# Shaping a minibinder against a PIN domain protein

The target is a PIN domain-containing protein from Bacillota, possibly a single domain of it: MQNMAVLIDTNVLLNYITNREDVYLEPSVKIIEMCAKGELQGYMAFHSLSTIWYVLRKKSGRERRENLRDICKIFRVVAASQVEIMDAIEKDEFDDFEDCLQDKCAKEVGADYIITVNEKDFCHSEIPALNPTDFLERIYN

The starting minibinder has 75 residues: RTFSMYEVARLDYTKEEEEEEVAIDPDDGSEYIRRTALLKYKDENGRTRYVRRIREIREEDGERDYSTRFIEEDQ

Here is the predicted structure of the unmutated complex.
Amino acid sequence: MQNMAVLIDTNVLLNYITNREDVYLEPSVKIIEMCAKGELQGYMAFHSLSTIWYVLRKKSGRERRENLRDICKIFRVVAASQVEIMDAIEKDEFDDFEDCLQDKCAKEVGADYIITVNEKDFCHSEIPALNPTDFLERIYN
Amino acid sequence: RTFSMYEVARLDYTKEEEEEEVAIDPDDGSEYIRRTALLKYKDENGRTRYVRRIREIREEDGERDYSTRFIEEDQ
């Protein structure tokens, strides 16, 4: 558990930032707080920043920057290498290209788990993907 | 004073109160949802302190817009 590395899917980050209605809201918050306290090594994909910016588009630029600043204090931001990006473009194993890129980021940092609200989107990943509830159950048992 | 999202994430807090209400925007009279939680924690001196988390949910053009802020509560 200690020093365990996790890549946090964009939707889990959005649950935390917006406190939106979602079955995984409370476990998402718990996991992110664990990352903030250093109990987990938290990573996020570089392109999640742009998705968060878009989702928060009705907020002022100042508010959006404050949210991103806080998220970047909690998480290390990871980008895939050029080679990994080209591999993602040429392979058609993922239904969602954005998730393919998140998988490449997770591999880049040697993440132990991908935390996602939709495990099916990562069924082709070599890295275990768990929803926030199942992840917390796994590490506490 | 206000707390950043990061500062709150590092607190060892318990959530004591949570309520939700429909509020009226004073600028345009529109309705929005306000969810408020009271977060209790101990400061470095062992004194009980509170942070109020305020979340506001507005609908604009068929899309939901969320805002969250954290305000020190001294009562």

The binder's first helix lies against target Tyr16, Ala36, Asp70, Lys73 and Ile74, and the following loop meets target Glu33. The binder's strands reach target loops around Asn19, Glu21 and Lys59.

All structures here are computed, and all binding outcomes are predictions rather than measurements. Each round makes one or two swaps in the template, the best design so far.

## The strands and the helix

Problem 1. What's the binding outcome of K42R, in the binder's second strand?

Solution. No meaningful shift is predicted, so the template stays. Neither lysine nor arginine makes a lasting contact with the target.

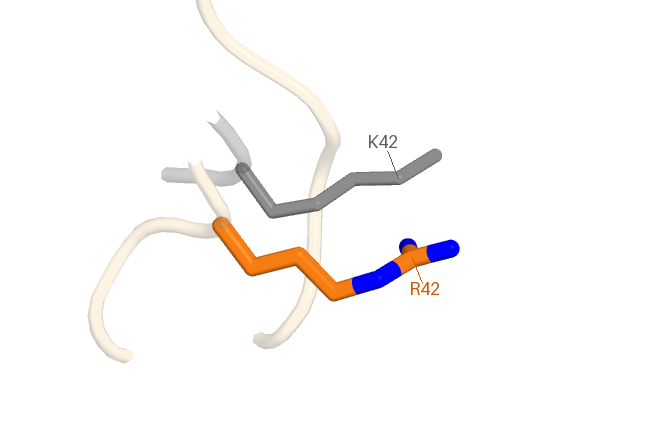
K42R, with no target residue near enough to draw; close-ups show old side chains in gray, new ones in orange and target residues in blue. Dashes in these pictures mark polar contacts in a single prediction; some don't hold up in repeat predictions, and the text doesn't count them.

Problem 2. What happens to binding with M5H/R53K, in the helix and third strand?

Solution. It likely stays put, and neither swap is kept. His5 retains methionine's backbone hydrogen bonds and packing with target Tyr16 and Asp70, but loses target Asn67 and Ile71. Lys53 hydrogen-bonds to target Asn19, where arginine had no regular partner.

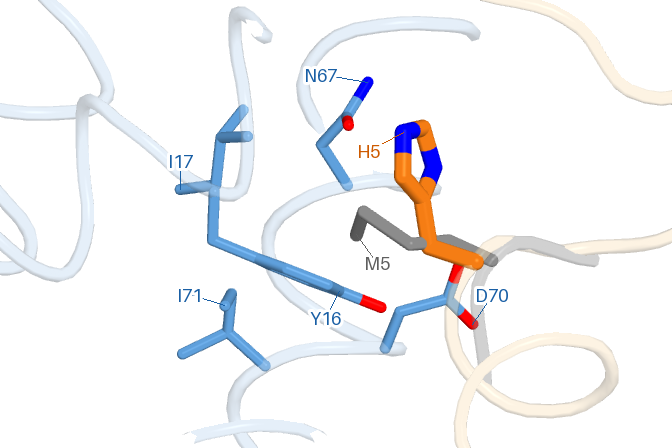
M5H beside target Tyr16, Ile17, Asn67, Asp70 and Ile71.

Problem 3. Would the binder bind better or worse after M5H/A9R, both in the helix?

Solution. Far worse, by prediction, with no reliable placement on the target. Binder Ala9 grazes target Tyr16, Glu33, Ala36, Lys37 and Ile74, so arginine may lack room. The tolerance of His5 in round 2 points toward A9R without isolating it.

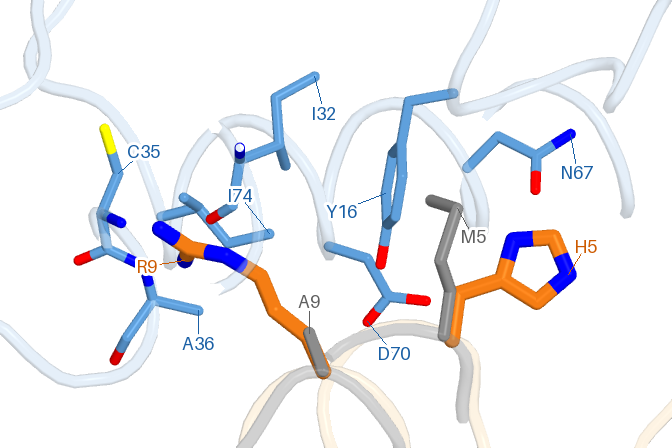
M5H/A9R overlaid on the earlier pose, near target Tyr16, Ala36, Asp70 and Ile74.

Problem 4. Should we expect Y66F, in the fourth strand, to leave binding intact or change it?

Solution. We should expect it intact, and the template stands. Phe66 keeps tyrosine's contact with target Thr18 and backbone hydrogen bond to target Lys59. Contact with target Arg20 goes, as does binder Met5's backbone bond to target Tyr16, at no evident cost.

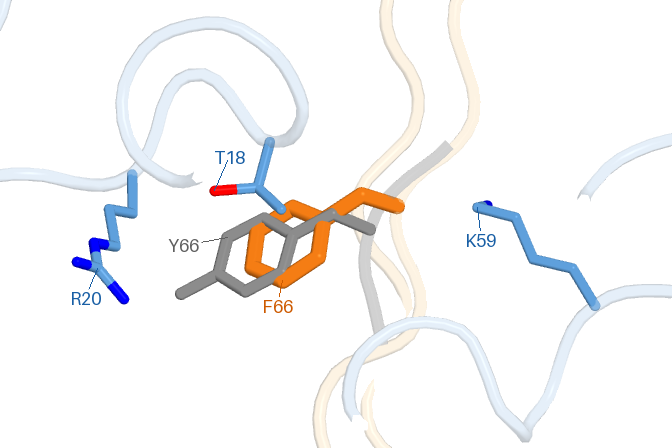
Y66F with target Thr18, Arg20 and Lys59.

Problem 5. Does R35Y, in the second strand, leave the target bound more firmly?

Solution. No, about as firmly in the model, so Arg35 stays. Tyrosine gives up arginine's salt bridge to target Glu21 and finds no replacement, suggesting that this bridge contributes little.

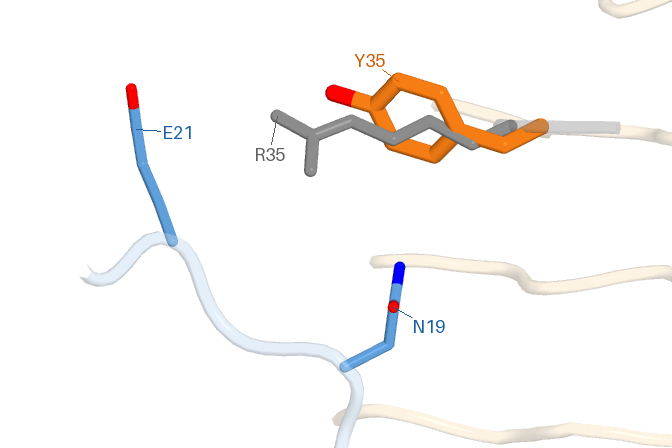
R35Y near target Asn19 and Glu21.

Problem 6. Is S4K/L11E, in the loops flanking the helix, a stronger or weaker binder than the template?

Solution. It is predicted to be much weaker, with no dependable bound arrangement. Binder Ser4 only brushes target Asp70, and binder Leu11 target Lys37. Both new charges look complementary, so these contacts do not explain the loss.

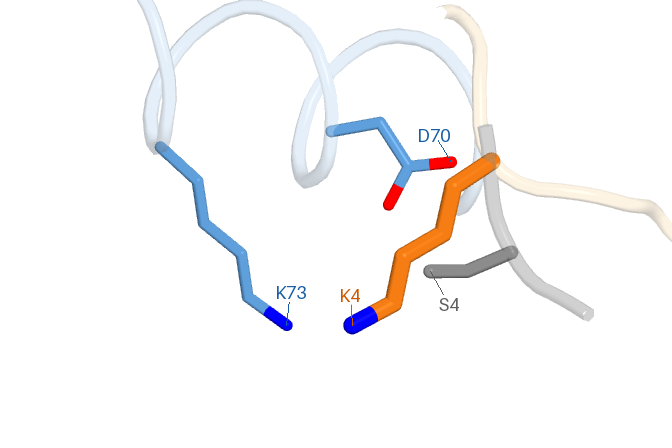
S4K near target Asp70 and Lys73.

## Around the target's Tyr16 to Glu26 stretch

Problem 7. What's the binding outcome of M5Q, in the helix?

Solution. A predicted improvement, and this becomes the template. Methionine lies against target Tyr16, Asn67, Asp70 and Ile71. Glutamine keeps only the Tyr16 packing, but hydrogen-bonds to that residue's backbone and to target Asn19. An amide can both donate and accept hydrogen bonds, which plausibly suits this polar edge.

Elsewhere, binder Arg55 gains a salt bridge to target Glu26, while bridges to target Arg57 and Lys59 disappear. Binder Asp12 and Glu18 also approach like charges, target Glu39 and Glu26.

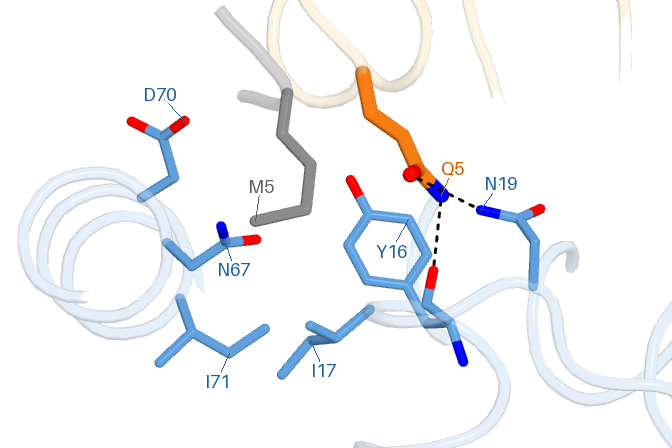
M5Q among target Tyr16, Asn19, Asn67, Asp70 and Ile71.

Problem 8. What happens to binding in the Y66L variant?

Solution. It likely goes down. In this template, Tyr66 rests against target Arg20 and Glu21, whereas leucine meets target Thr18, Asn19 and Lys59. Binder Gln5 loses its hydrogen bonds to target Tyr16 and Asn19, so the cost may arise partly at the helix.

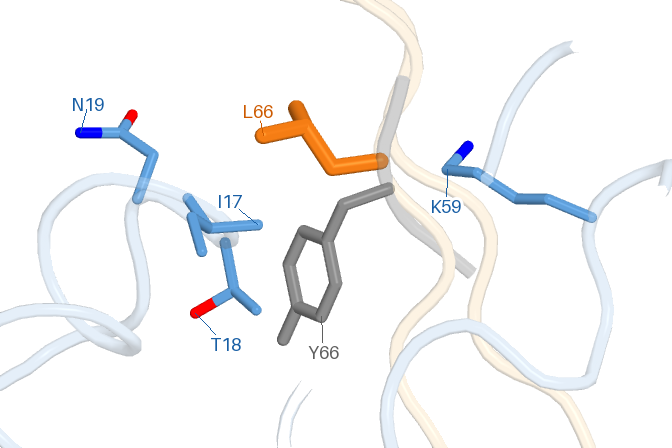
Y66L, with the old binder overlaid on the new pose, near target Ile17, Thr18, Asn19 and Lys59.

Problem 9. Would the binder bind better or worse after Q5L?

Solution. Far worse, the model suggests. Leucine returns to methionine-like contacts with target Tyr16, Asn67 and Asp70, and binder Arg55 loses its bridge to target Glu26. Leucine's side chain cannot hydrogen-bond, which supports the idea that glutamine's amide matters.

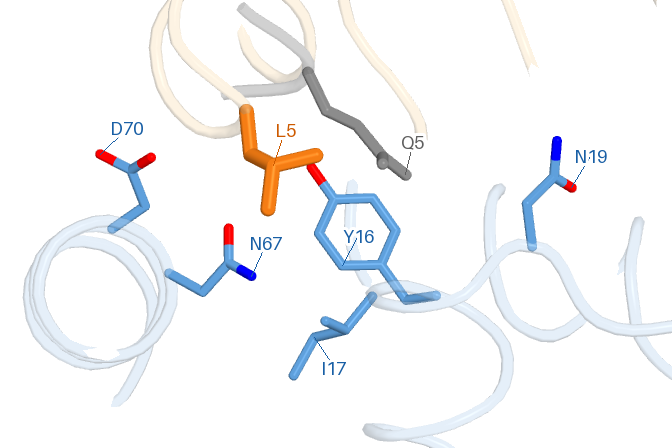
Q5L beside target Tyr16, Asn19, Asn67 and Asp70.

Problem 10. Should we expect R53E, in the third strand, to leave binding intact or change it?

Solution. Expect a change for the worse. Arg53 only skims target Glu26, but glutamate, which finds no partner, may be repelled by it. Binder Arg55 loses its bridge to that residue, and binder Gln5 and Thr68 lose contacts with target Asn19.

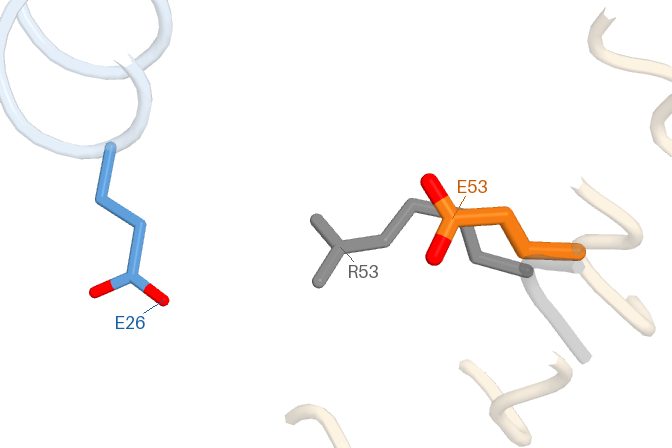
R53E with target Glu26.

Problem 11. Does R64F, in the fourth strand, hold the target more firmly than the template does?

Solution. No, much less firmly, as computed. Arg64 forms a salt bridge with target Glu21, while phenylalanine makes no sustained contact. That charge pairing appears important, and a regained bridge from binder Asp65 to target Lys59 does not compensate.

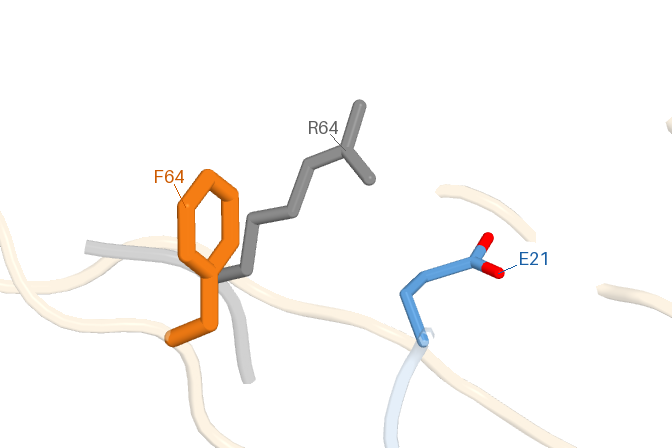
R64F with target Glu21.

## The helix face and the fourth strand

Problem 12. Is Y6F/R35K a stronger or weaker binder than the template?

Solution. Much weaker, by prediction. In the helix, Phe6 keeps tyrosine's packing against target Asp70, Lys73 and Ile74. Lys35 loses arginine's bridge to target Glu21, while binder Gln5 and Ala9 lose target Asn19 and Glu33, respectively. We cannot assign the loss to either swap alone.

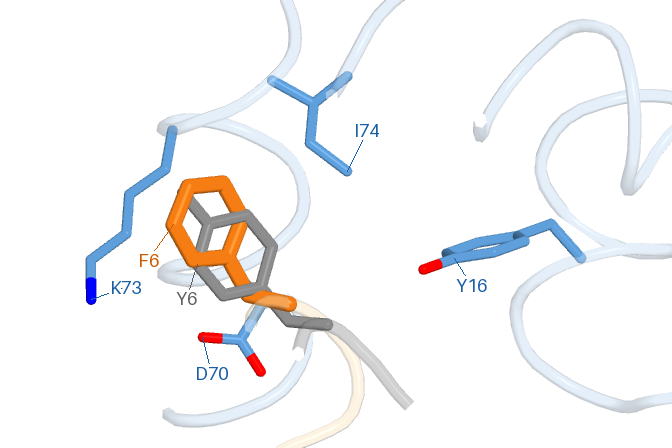
Y6F against target Tyr16, Asp70, Lys73 and Ile74.

Problem 13. What's the binding outcome of Y6E/R10K, both in the helix?

Solution. A large predicted reduction, with no trustworthy pose. Glutamate replaces a packed ring with a negative charge near target Asp70, and lysine may miss Arg10's hydrogen bond to the backbone of target Ala36. Either could contribute.

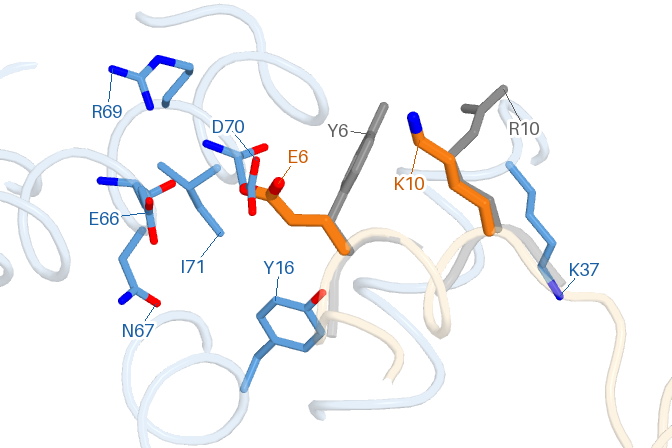
Y6E/R10K overlaid on the earlier pose, near target Tyr16, Lys37, Asn67 and Asp70.

Problem 14. What happens to binding with Y66F, now that the template carries Gln5?

Solution. It likely falls sharply. The ring trades target Glu21 for target Thr18, Asn19 and a backbone bond to Lys59, keeping Arg20. Binder Arg35 also loses its bridge to target Glu21. Perhaps the hydroxyl helps position the ring in this template. The same swap is neutral in round 4, so tolerance depends on context.

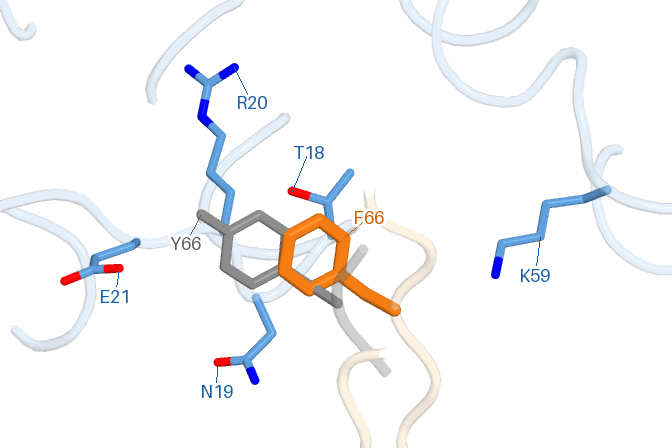
Y66F among target Thr18, Asn19, Arg20, Glu21 and Lys59.

## Near target Ala36, Lys37 and Glu21

Problem 15. Would the binder bind better or worse after L11E alone?

Solution. Far worse, apparently: the model finds no convincing placement. This swap is damaging without S4K, although leucine's glancing contact with target Lys37 does not tell us why.

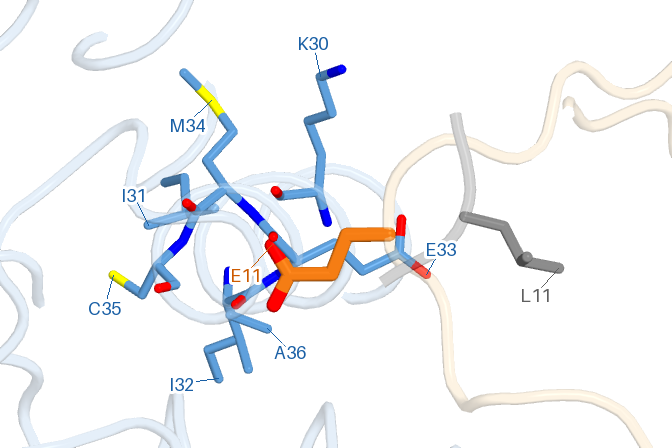
L11E overlaid on the earlier pose, beside target Lys30 through Ala36.

Problem 16. Should we expect A9N/Y66K to leave binding intact or change it?

Solution. Expect a large change for the worse, with no settled pose. Asparagine may crowd the spot where Ala9 meets target Glu33, while lysine replaces the ring lying against target Arg20 and Glu21. Their effects cannot be separated here.

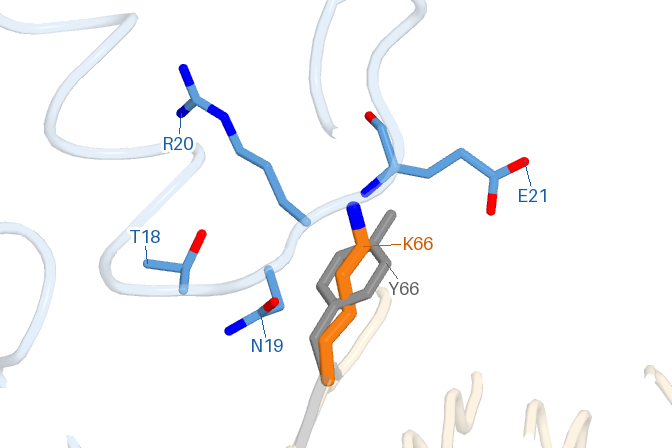
Y66K overlaid on the earlier pose, near target Thr18, Asn19, Arg20 and Glu21.

Problem 17. Does L11Q leave the target bound more firmly?

Solution. No, far less firmly in the model. Like leucine, glutamine hardly reaches target Lys37. Yet despite some gains elsewhere, binder Gln5, Ala9 and Arg10 lose, respectively, a hydrogen bond to target Asn19, packing with Glu33 and a hydrogen bond to Ala36. Since charged and neutral polar replacements both fare poorly, leucine may help seat the helix.

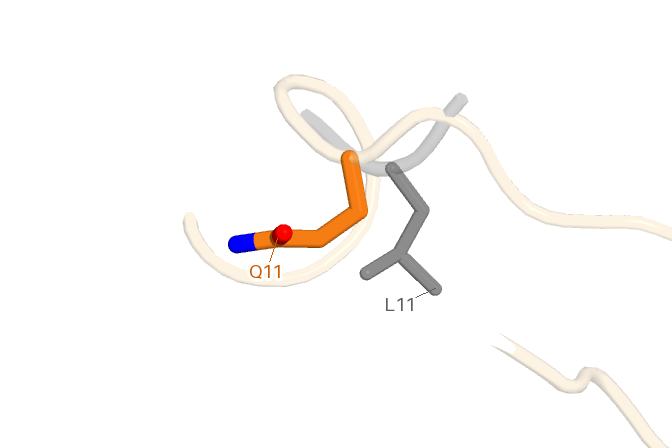
L11Q, with no target residue close enough to show.

Problem 18. Is R10S a stronger or weaker binder than the template?

Solution. It is expected to be far weaker, and its placement is uncertain. Arginine reaches the backbone of target Ala36, and serine is probably too short to span that gap.

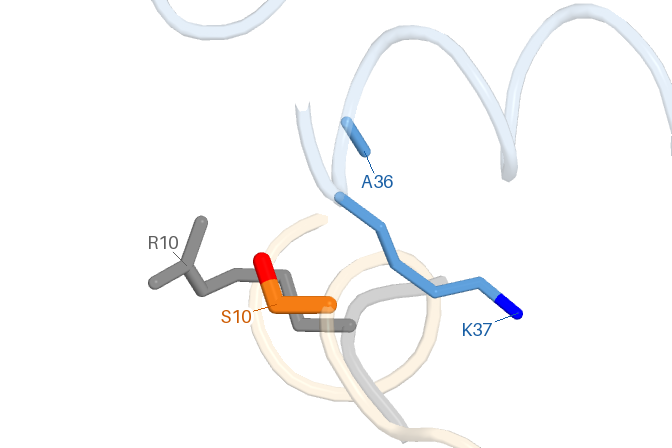
R10S near target Ala36 and Lys37.

Problem 19. What's the binding outcome of R10M/I57K, in the helix and third strand?

Solution. A predicted improvement, and both swaps enter the template. Met10 replaces arginine's hydrogen bond with packing against target Ala36, a natural partner for a nonpolar chain. Binder Lys57 forms a salt bridge with target Glu21, which isoleucine scarcely reaches. Bridges from binder Arg35 to target Glu21 and binder Asp12 to target Lys37 disappear, as does Asp12's closeness to target Glu39. Neither swap can claim the gain alone.

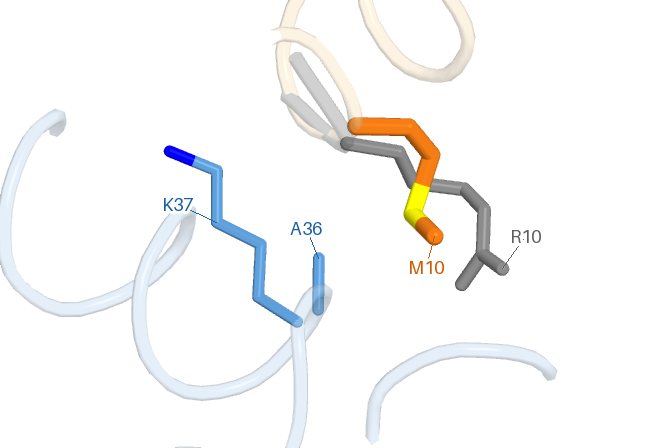
R10M beside target Ala36 and Lys37.

## The whole interface

The best design, M5Q/R10M/I57K, has a confidently modelled interface and is predicted to bind far better than the start: RTFSQYEVAMLDYTKEEEEEEVAIDPDDGSEYIRRTALLKYKDENGRTRYVRRIREKREEDGERDYSTRFIEEDQ

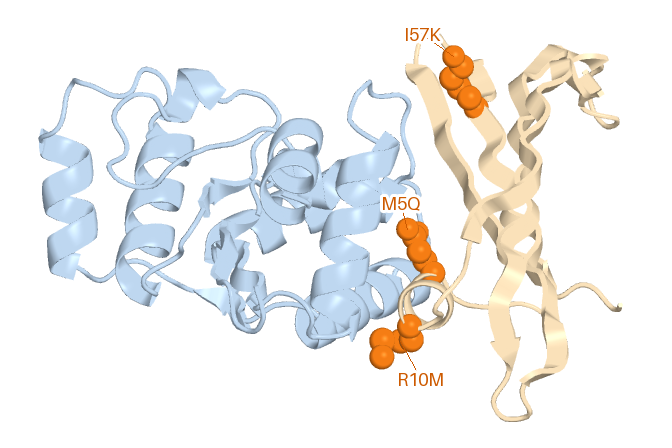
The final complex, with the target pale blue, the binder pale orange and the M5Q/R10M/I57K side chains as orange spheres.

So what does this target want? In and beside the binder's helix, the predictions favor glutamine at position 5 to hydrogen-bond with target Tyr16 and Asn19, a long side chain such as methionine at 10 to reach target Ala36, and leucine at 11. Binder Tyr6 and a small Ala9 also look worth keeping, though that evidence comes from paired swaps.

On the strands, they favor positive charges facing the target's acids: binder Arg53 and Arg55 toward target Glu26, and binder Lys57 and Arg64 toward target Glu21. With Gln5 present, they prefer tyrosine at binder position 66, against target Arg20 and Glu21.

They argue against leucine at binder position 5, a short side chain at 10, polar residues at 11, an acid at 53, and losing the charge at 64.